The target is a DUF6884 domain-containing protein from Pseudonocardiaceae, or possibly one domain of it: MLYSSLHFQYTLRQIETAASAEKARVRILSALHGLIEADAMLAPYDMSMASADSVNPANLATQLYDLTGVGQHLEIRAFLPSAYLERLHAAAHRVRQEKLIATTVYNFYANTRGIGHQRHVLAGLNASR

The starting design is a 63-residue minibinder: MRARVLANAPPDRNKPYRIRFDPGDPGRAILEDRDGNRIIMSADEVARLFDLALLMDKRRRRR

Computed backbone of the complex, before any changes:
Amino acid sequence: MLYSSLHFQYTLRQIETAASAEKARVRILSALHGLIEADAMLAPYDMSMASADSVNPANLATQLYDLTGVGQHLEIRAFLPSAYLERLHAAAHRVRQEKLIATTVYNFYANTRGIGHQRHVLAGLNASR
Amino acid sequence: MRARVLANAPPDRNKPYRIRFDPGDPGRAILEDRDGNRIIMSADEVARLFDLALLMDKRRRRR
């Protein structure tokens, strides 16, 4: 469901276009590894955010902290399934509490009911540009 | 020969790969092993095999 035919590539195309226009960065979130570095080496795996081996909020918070500099606010725009979003919120909460860095998470799929609604949201990212 | 891998070979599930999405064709991904051998797959298939999802971030100066 999460990665139905062509949905990931549509999402990537839309958010890369928006990120270029806004000078934002596209990031990949892995259930096992959290945020993936550009040079990271990964083996295939078959698990979900429900797994005990999935990235925990503390480790993800460290990764989020490493994206920011002192005195900066981290603004995250999420295009995530609910389990990923919940993990991201938990991590962002820890960043705010433990690292004292302002971190805002915007859920762009709020009130969506499926892939068609999500594609509508994604198309809207670039409509006003 | 290290720069070429047959596109129809599946990735070894016990072997690490660097994942790159082609900026000119976001429907394609390249998996590169430590020796520089490459496997070309659809981006959607890679996202499923590695359980990947997407976000954007932007750093802003604090007020």

At the site, binder residues 53 to 60 form a strand that hydrogen-bonds, backbone to backbone, with target strands R25 to L29 and H73 to R77. Its side chains reach a target helix bearing F8, L12 and I15. A binder helix and nearby loops also meet F8 and the target loop from M41 to Y45.

Nothing here has been tested at the bench, so all structures and effects on binding are computed predictions. Each candidate is a mutation of the incumbent, the best design so far, and is compared with it.

Problem. What happens to predicted binding if we go with R48E?

Solution. It is roughly unchanged, and the incumbent stays. Neither side chain at this binder helix position makes a steady target contact, which probably explains why reversing the charge matters so little.

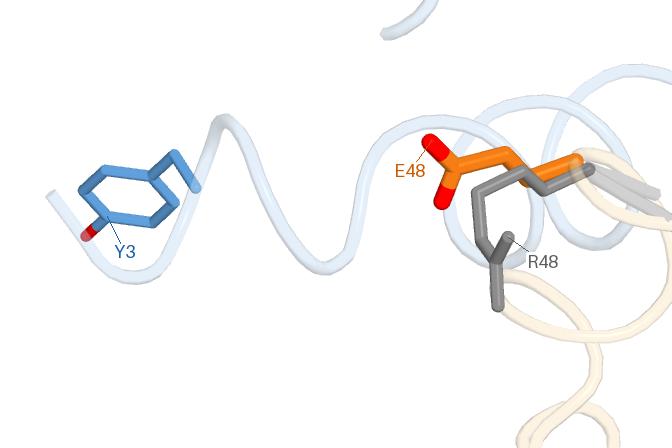
R48E near target Y3, with the old side chain gray, the new one orange and target residues blue. Here and below, any dashes link polar atoms that lie close in one sampled model; a bond that most other predictions lack is treated as absent in the text.

Problem. How does A47L change the modelled affinity?

Solution. It probably raises it, and this candidate becomes the incumbent. From the binder helix, alanine touches target F8; leucine keeps that contact and reaches S5, plausibly filling space beside the aromatic ring. Other contacts shift too: binder F21 trades target L12 and I28 for Q9, binder P26 meets target L6, and binder R18 swaps packing on target D39 for a hydrogen bond to its backbone.

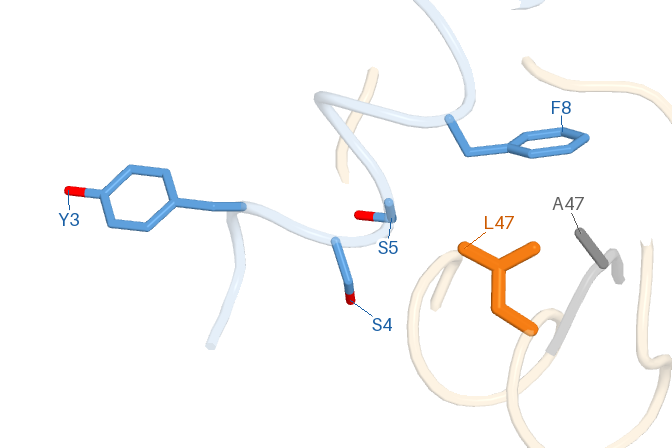
A47L with target Y3, S4, S5 and F8.

Problem. Is K58R predicted to favour or disfavour binding?

Solution. It does neither, so K58 stays. On the binder strand, lysine hydrogen-bonds to the backbone of target E22. Arginine instead forms salt bridges with E22 and E75, keeping the A24 packing and the backbone pairing with E75. The new bridges may merely offset the lost bond.

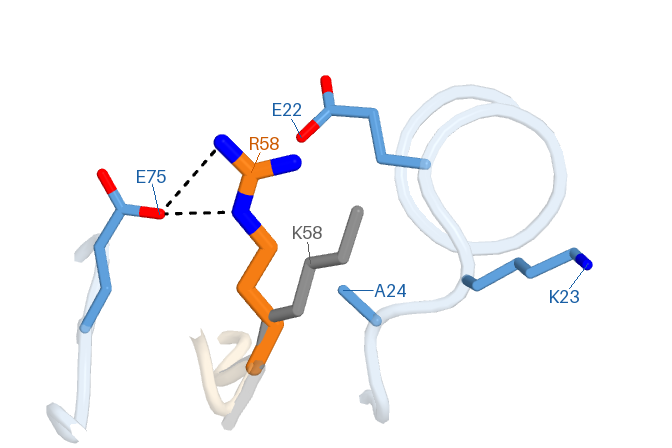
K58R with target E22, A24 and E75.

Problem. What does the model expect of binding with L55M?

Solution. Much the same as before, and leucine is retained. Both residues pair with the backbone of target R27 and pack against R27, L35 and I76. This strand position seems to accept either hydrophobic chain.

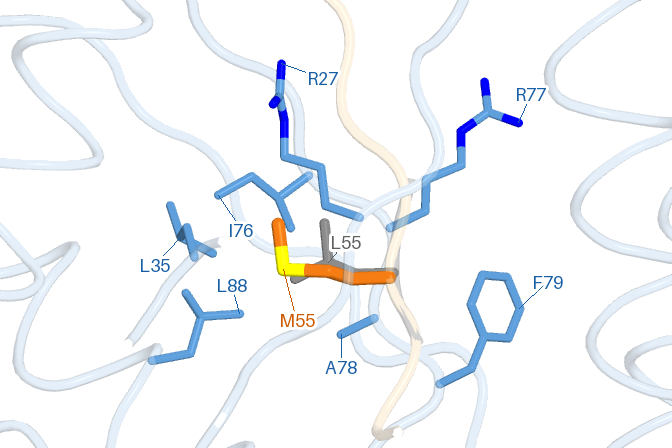
L55M with target R27, L35 and I76.

Problem. How does R34Q change predicted affinity?

Solution. It probably leaves it unchanged, so the incumbent stands. Arginine and glutamine both rest against target M41 from a binder loop, a contact that apparently needs no positive charge.

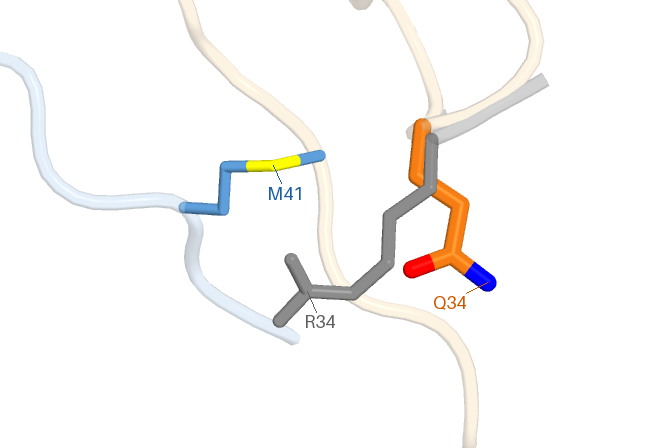
R34Q beside target M41.

Problem. Does R48M help or hinder computed binding?

Solution. Neither, and it is set aside. In the incumbent, this helix arginine only grazes target D46, and methionine finds no lasting partner. A hydrophobic side chain presumably offers little without a surface to cover.

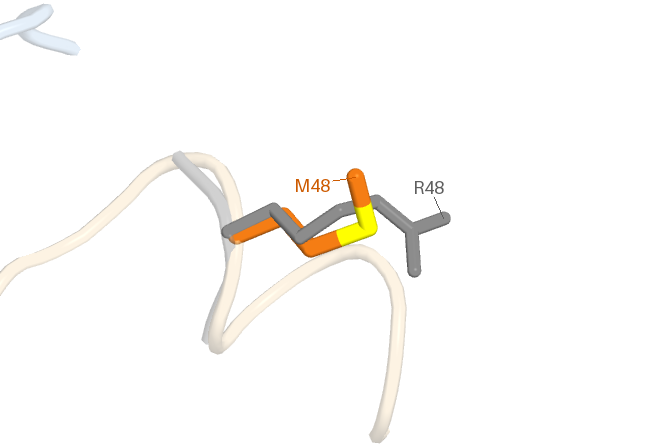
R48M, with no target residue close enough to draw.

Problem. What happens to predicted binding with L54F?

Solution. It gets weaker, so L54 stays. From the binder strand, leucine fits against target F8, T11, L12 and I15 and makes a backbone hydrogen bond with F79. Phenylalanine keeps F8 and L12 but exchanges the rest for V26 and I28. The ring seems a poorer fit, despite new backbone bonds from binder L49 and D51.

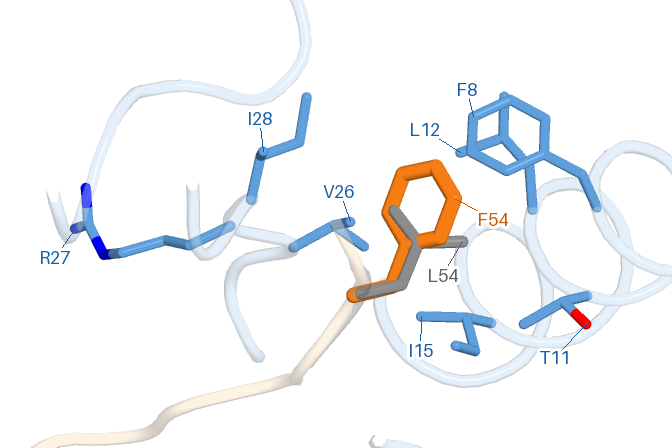
L54F with target F8, T11, L12, I15, V26 and I28.

Problem. How does F21I affect the expected affinity?

Solution. It probably lowers it sharply, and the candidate is dropped. The binder's loop phenylalanine lies against target F8 and Q9. With isoleucine, the model cannot place the binder reliably, so there are no new contacts to compare. A branched aliphatic chain may be unable to replace the ring's broad face.

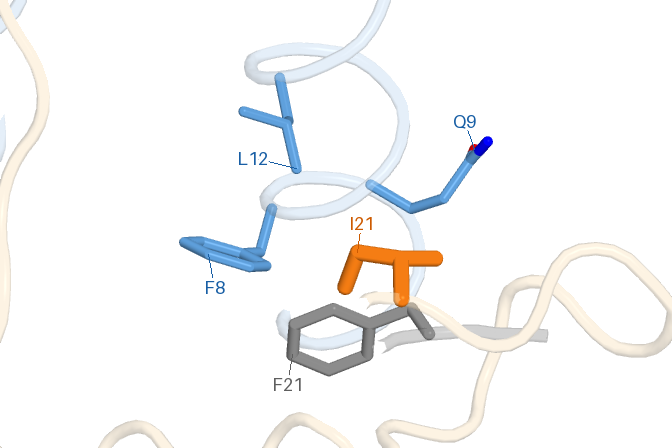
F21I with target F8, Q9 and L12.

Problem. Comment on whether M56F favours or disfavours binding in the model.

Solution. It disfavours binding, so M56 is kept. This strand methionine packs against target I15, A18, A19, R77 and F79 and pairs with the R77 backbone. Phenylalanine keeps all of that and adds E22, A24 and V26. The contacts alone do not explain the loss, though a rigid ring may crowd a space that suits a flexible chain.

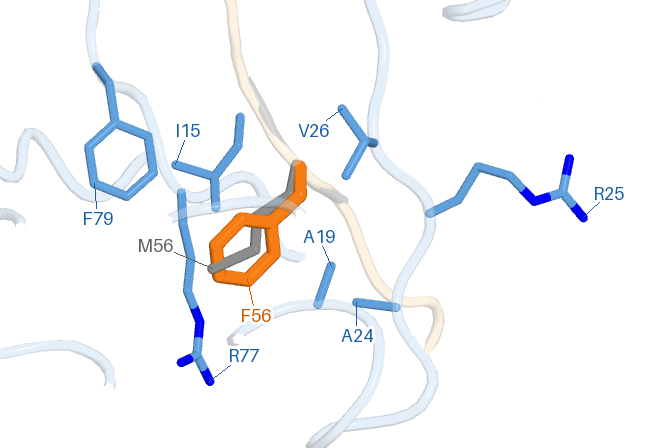
M56F with target I15, A19, A24, V26, R77 and F79.

Problem. What happens to modelled binding if we choose L54W?

Solution. It gets much weaker, and the incumbent holds. Tryptophan preserves the backbone bond with target F79 but, like phenylalanine, leaves T11 and I15 for V26 and I28. Binder L47 also loses target S5. The bulky ring probably cannot sit where leucine does.

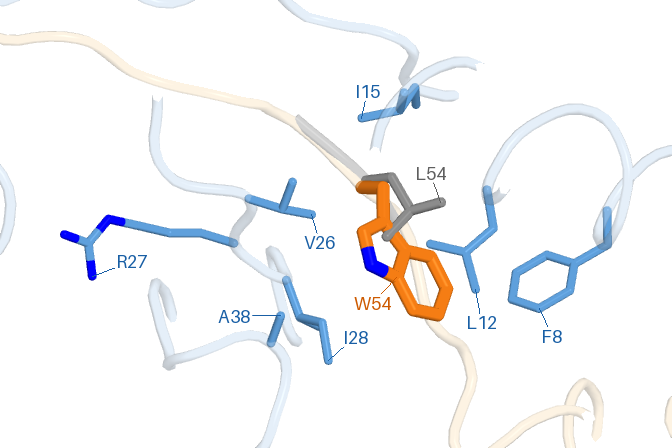
L54W with target F8, L12, I15, V26 and I28.

Problem. How does D57M change predicted affinity for the target?

Solution. It probably makes little difference, so D57 remains. This strand aspartate forms a salt bridge with target R27 and packs on R27 and L74. Methionine gives up the bridge but adds L35, L67 and I76, with the backbone pairing to R25 intact. Hydrophobic packing seems to compensate for the charge pair.

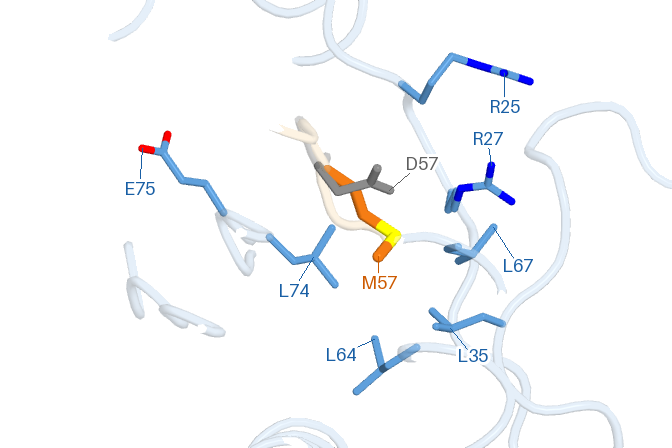
D57M with target R25, R27, L35, L67 and L74.

Problem. Is L54M expected to favour or disfavour binding?

Solution. It disfavours binding and is not adopted. Methionine retains target F8, T11, L12 and the F79 backbone bond, but loses I15, as both aromatic replacements do. This suggests that leucine's branched shape matters as well as its size.

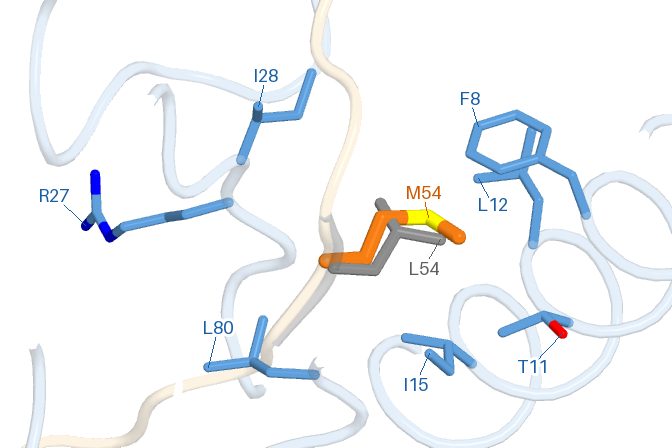
L54M with target F8, T11, L12 and I15.

Problem. What becomes of predicted binding with F21H?

Solution. It gets far weaker, so F21 stays. Histidine, like isoleucine, leaves the binder without a trustworthy placement. Its ring is smaller and more polar, so the spot beside target F8 and Q9 may need a side chain that is both flat and hydrophobic.

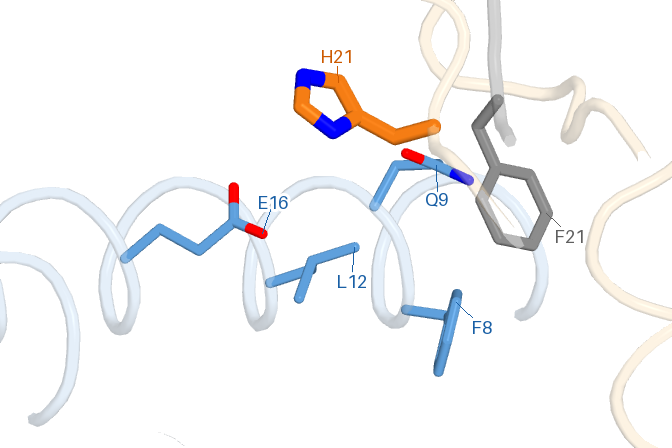
F21H with target F8, Q9, L12 and E16.

Problem. How does R34K change the computed affinity?

Solution. It probably leaves it where it is, and arginine is kept. Lysine only brushes target M41, where arginine packs against it. Together with the glutamine result, this suggests that the loop contact contributes little.

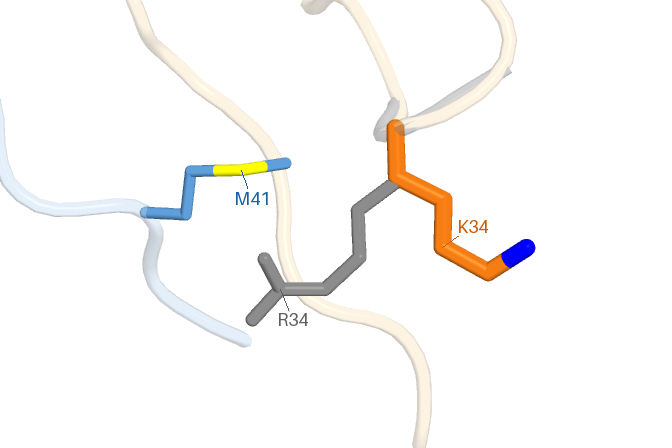
R34K beside target M41.

Problem. Does the model count D57I for or against binding?

Solution. Neither, so the incumbent carries on. Isoleucine keeps the backbone pairing with target R25, loses the R27 salt bridge and the L74 contact, and gains L35, L67 and I76. As with methionine, the exchange looks roughly even.

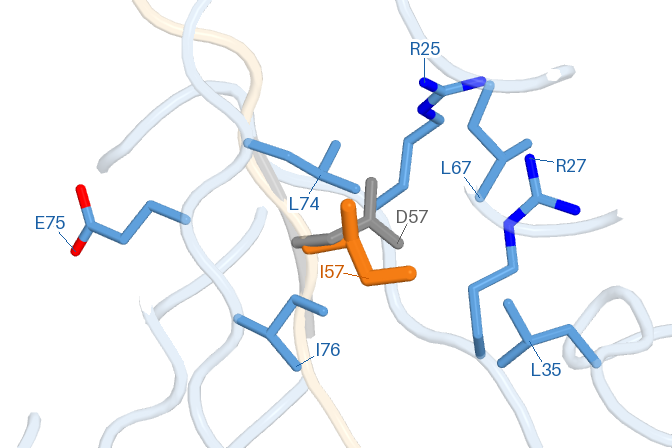
D57I with target R27, L35, L67, L74 and I76.

Problem. What happens to predicted binding if we go with D51P?

Solution. It improves, and the new incumbent carries A47L+D51P. In the binder loop leading into the strand, aspartate packs on target Y45 and Y84 and hydrogen-bonds to Y84. Proline loses Y84, keeps the packing and backbone bond with Y45, and gains L2. Its nonpolar ring may suit these neighbours better than a charge does, and may also stiffen the loop.

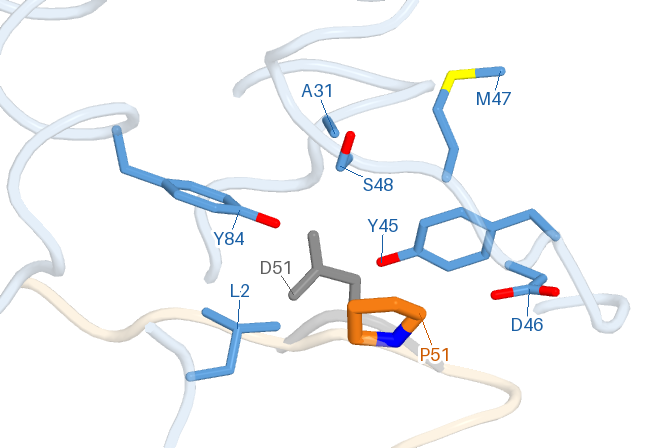
D51P with target L2, Y45 and Y84.

Problem. How does A53S change the modelled affinity?

Solution. It probably leaves it unchanged, so alanine stays. At the start of the binder strand, both residues pair with the backbone of target L29 and touch Y84. The added hydroxyl gains no hydrogen bond to the target, and binder Y17 loses its contact with target P44.

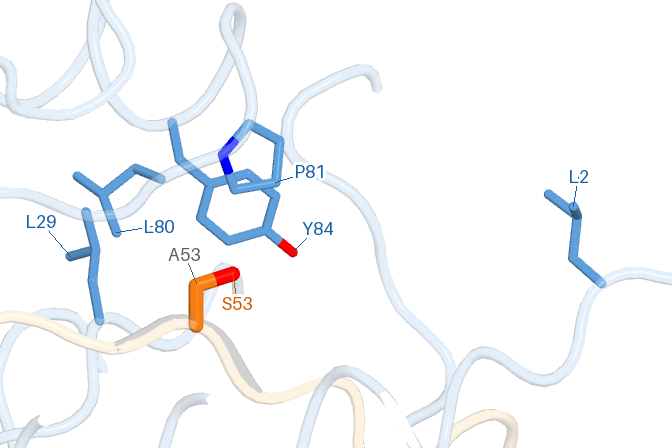
A53S with target L2, L29 and Y84.

Problem. With P51 in place, is L54W predicted to favour or disfavour binding?

Solution. It disfavours binding, so leucine is kept. Tryptophan again gives up target T11 and I15 for V26 and I28, now reaching A38 as well. The mismatch in shape appears to persist in this background.

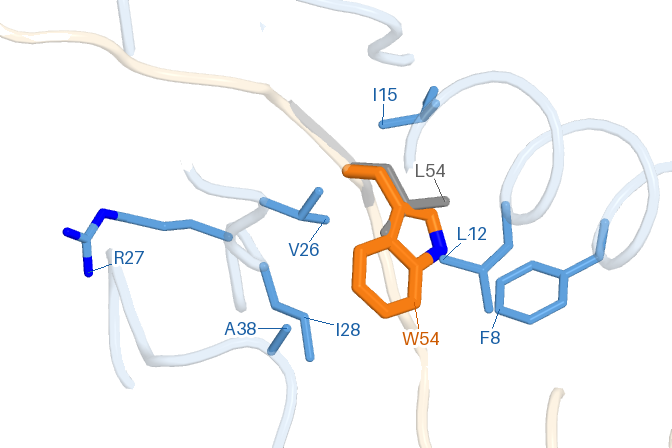
L54W with target F8, L12, I15, V26, I28 and A38.

The best design is A47L+D51P. It is predicted to bind far better than the start, and the model is confident in its interface. Its sequence is: MRARVLANAPPDRNKPYRIRFDPGDPGRAILEDRDGNRIIMSADEVLRLFPLALLMDKRRRRR

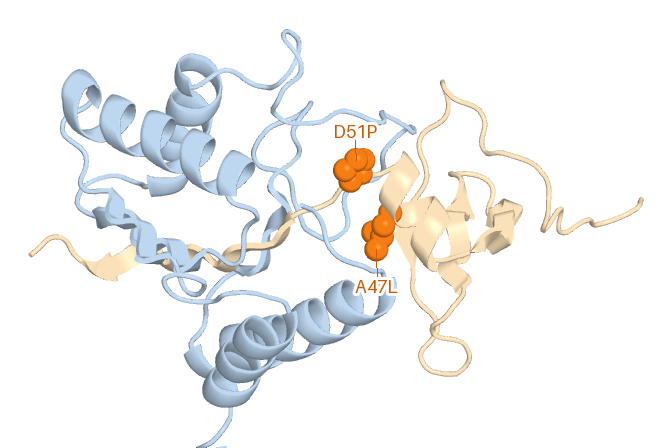
The final complex, with the target pale blue, the binder pale orange and the side chains that differ from the start as orange spheres.

For this target, the predictions favour a binder strand held by backbone hydrogen bonds, with well-fitted hydrophobic side chains against the target helix. They favour leucine at binder position 54, reaching from target F8 to I15, and methionine at 56, beside target I15, A18 and A19. Around target F8 they favour phenylalanine at binder position 21 and leucine at 47. Proline is preferred at 51, against target L2 and Y45.

Other binder positions look more tolerant. Position 57 accepts either a salt bridge to target R27 or hydrophobic packing, 55 takes leucine or methionine, 53 alanine or serine, and 58 lysine or arginine. The mutations at 34 and 48 change little.

The predictions argue against aromatic rings at 54 and 56, methionine at 54, and isoleucine or histidine at 21. At these positions, a close match in shape appears to matter more than extra bulk or extra contacts.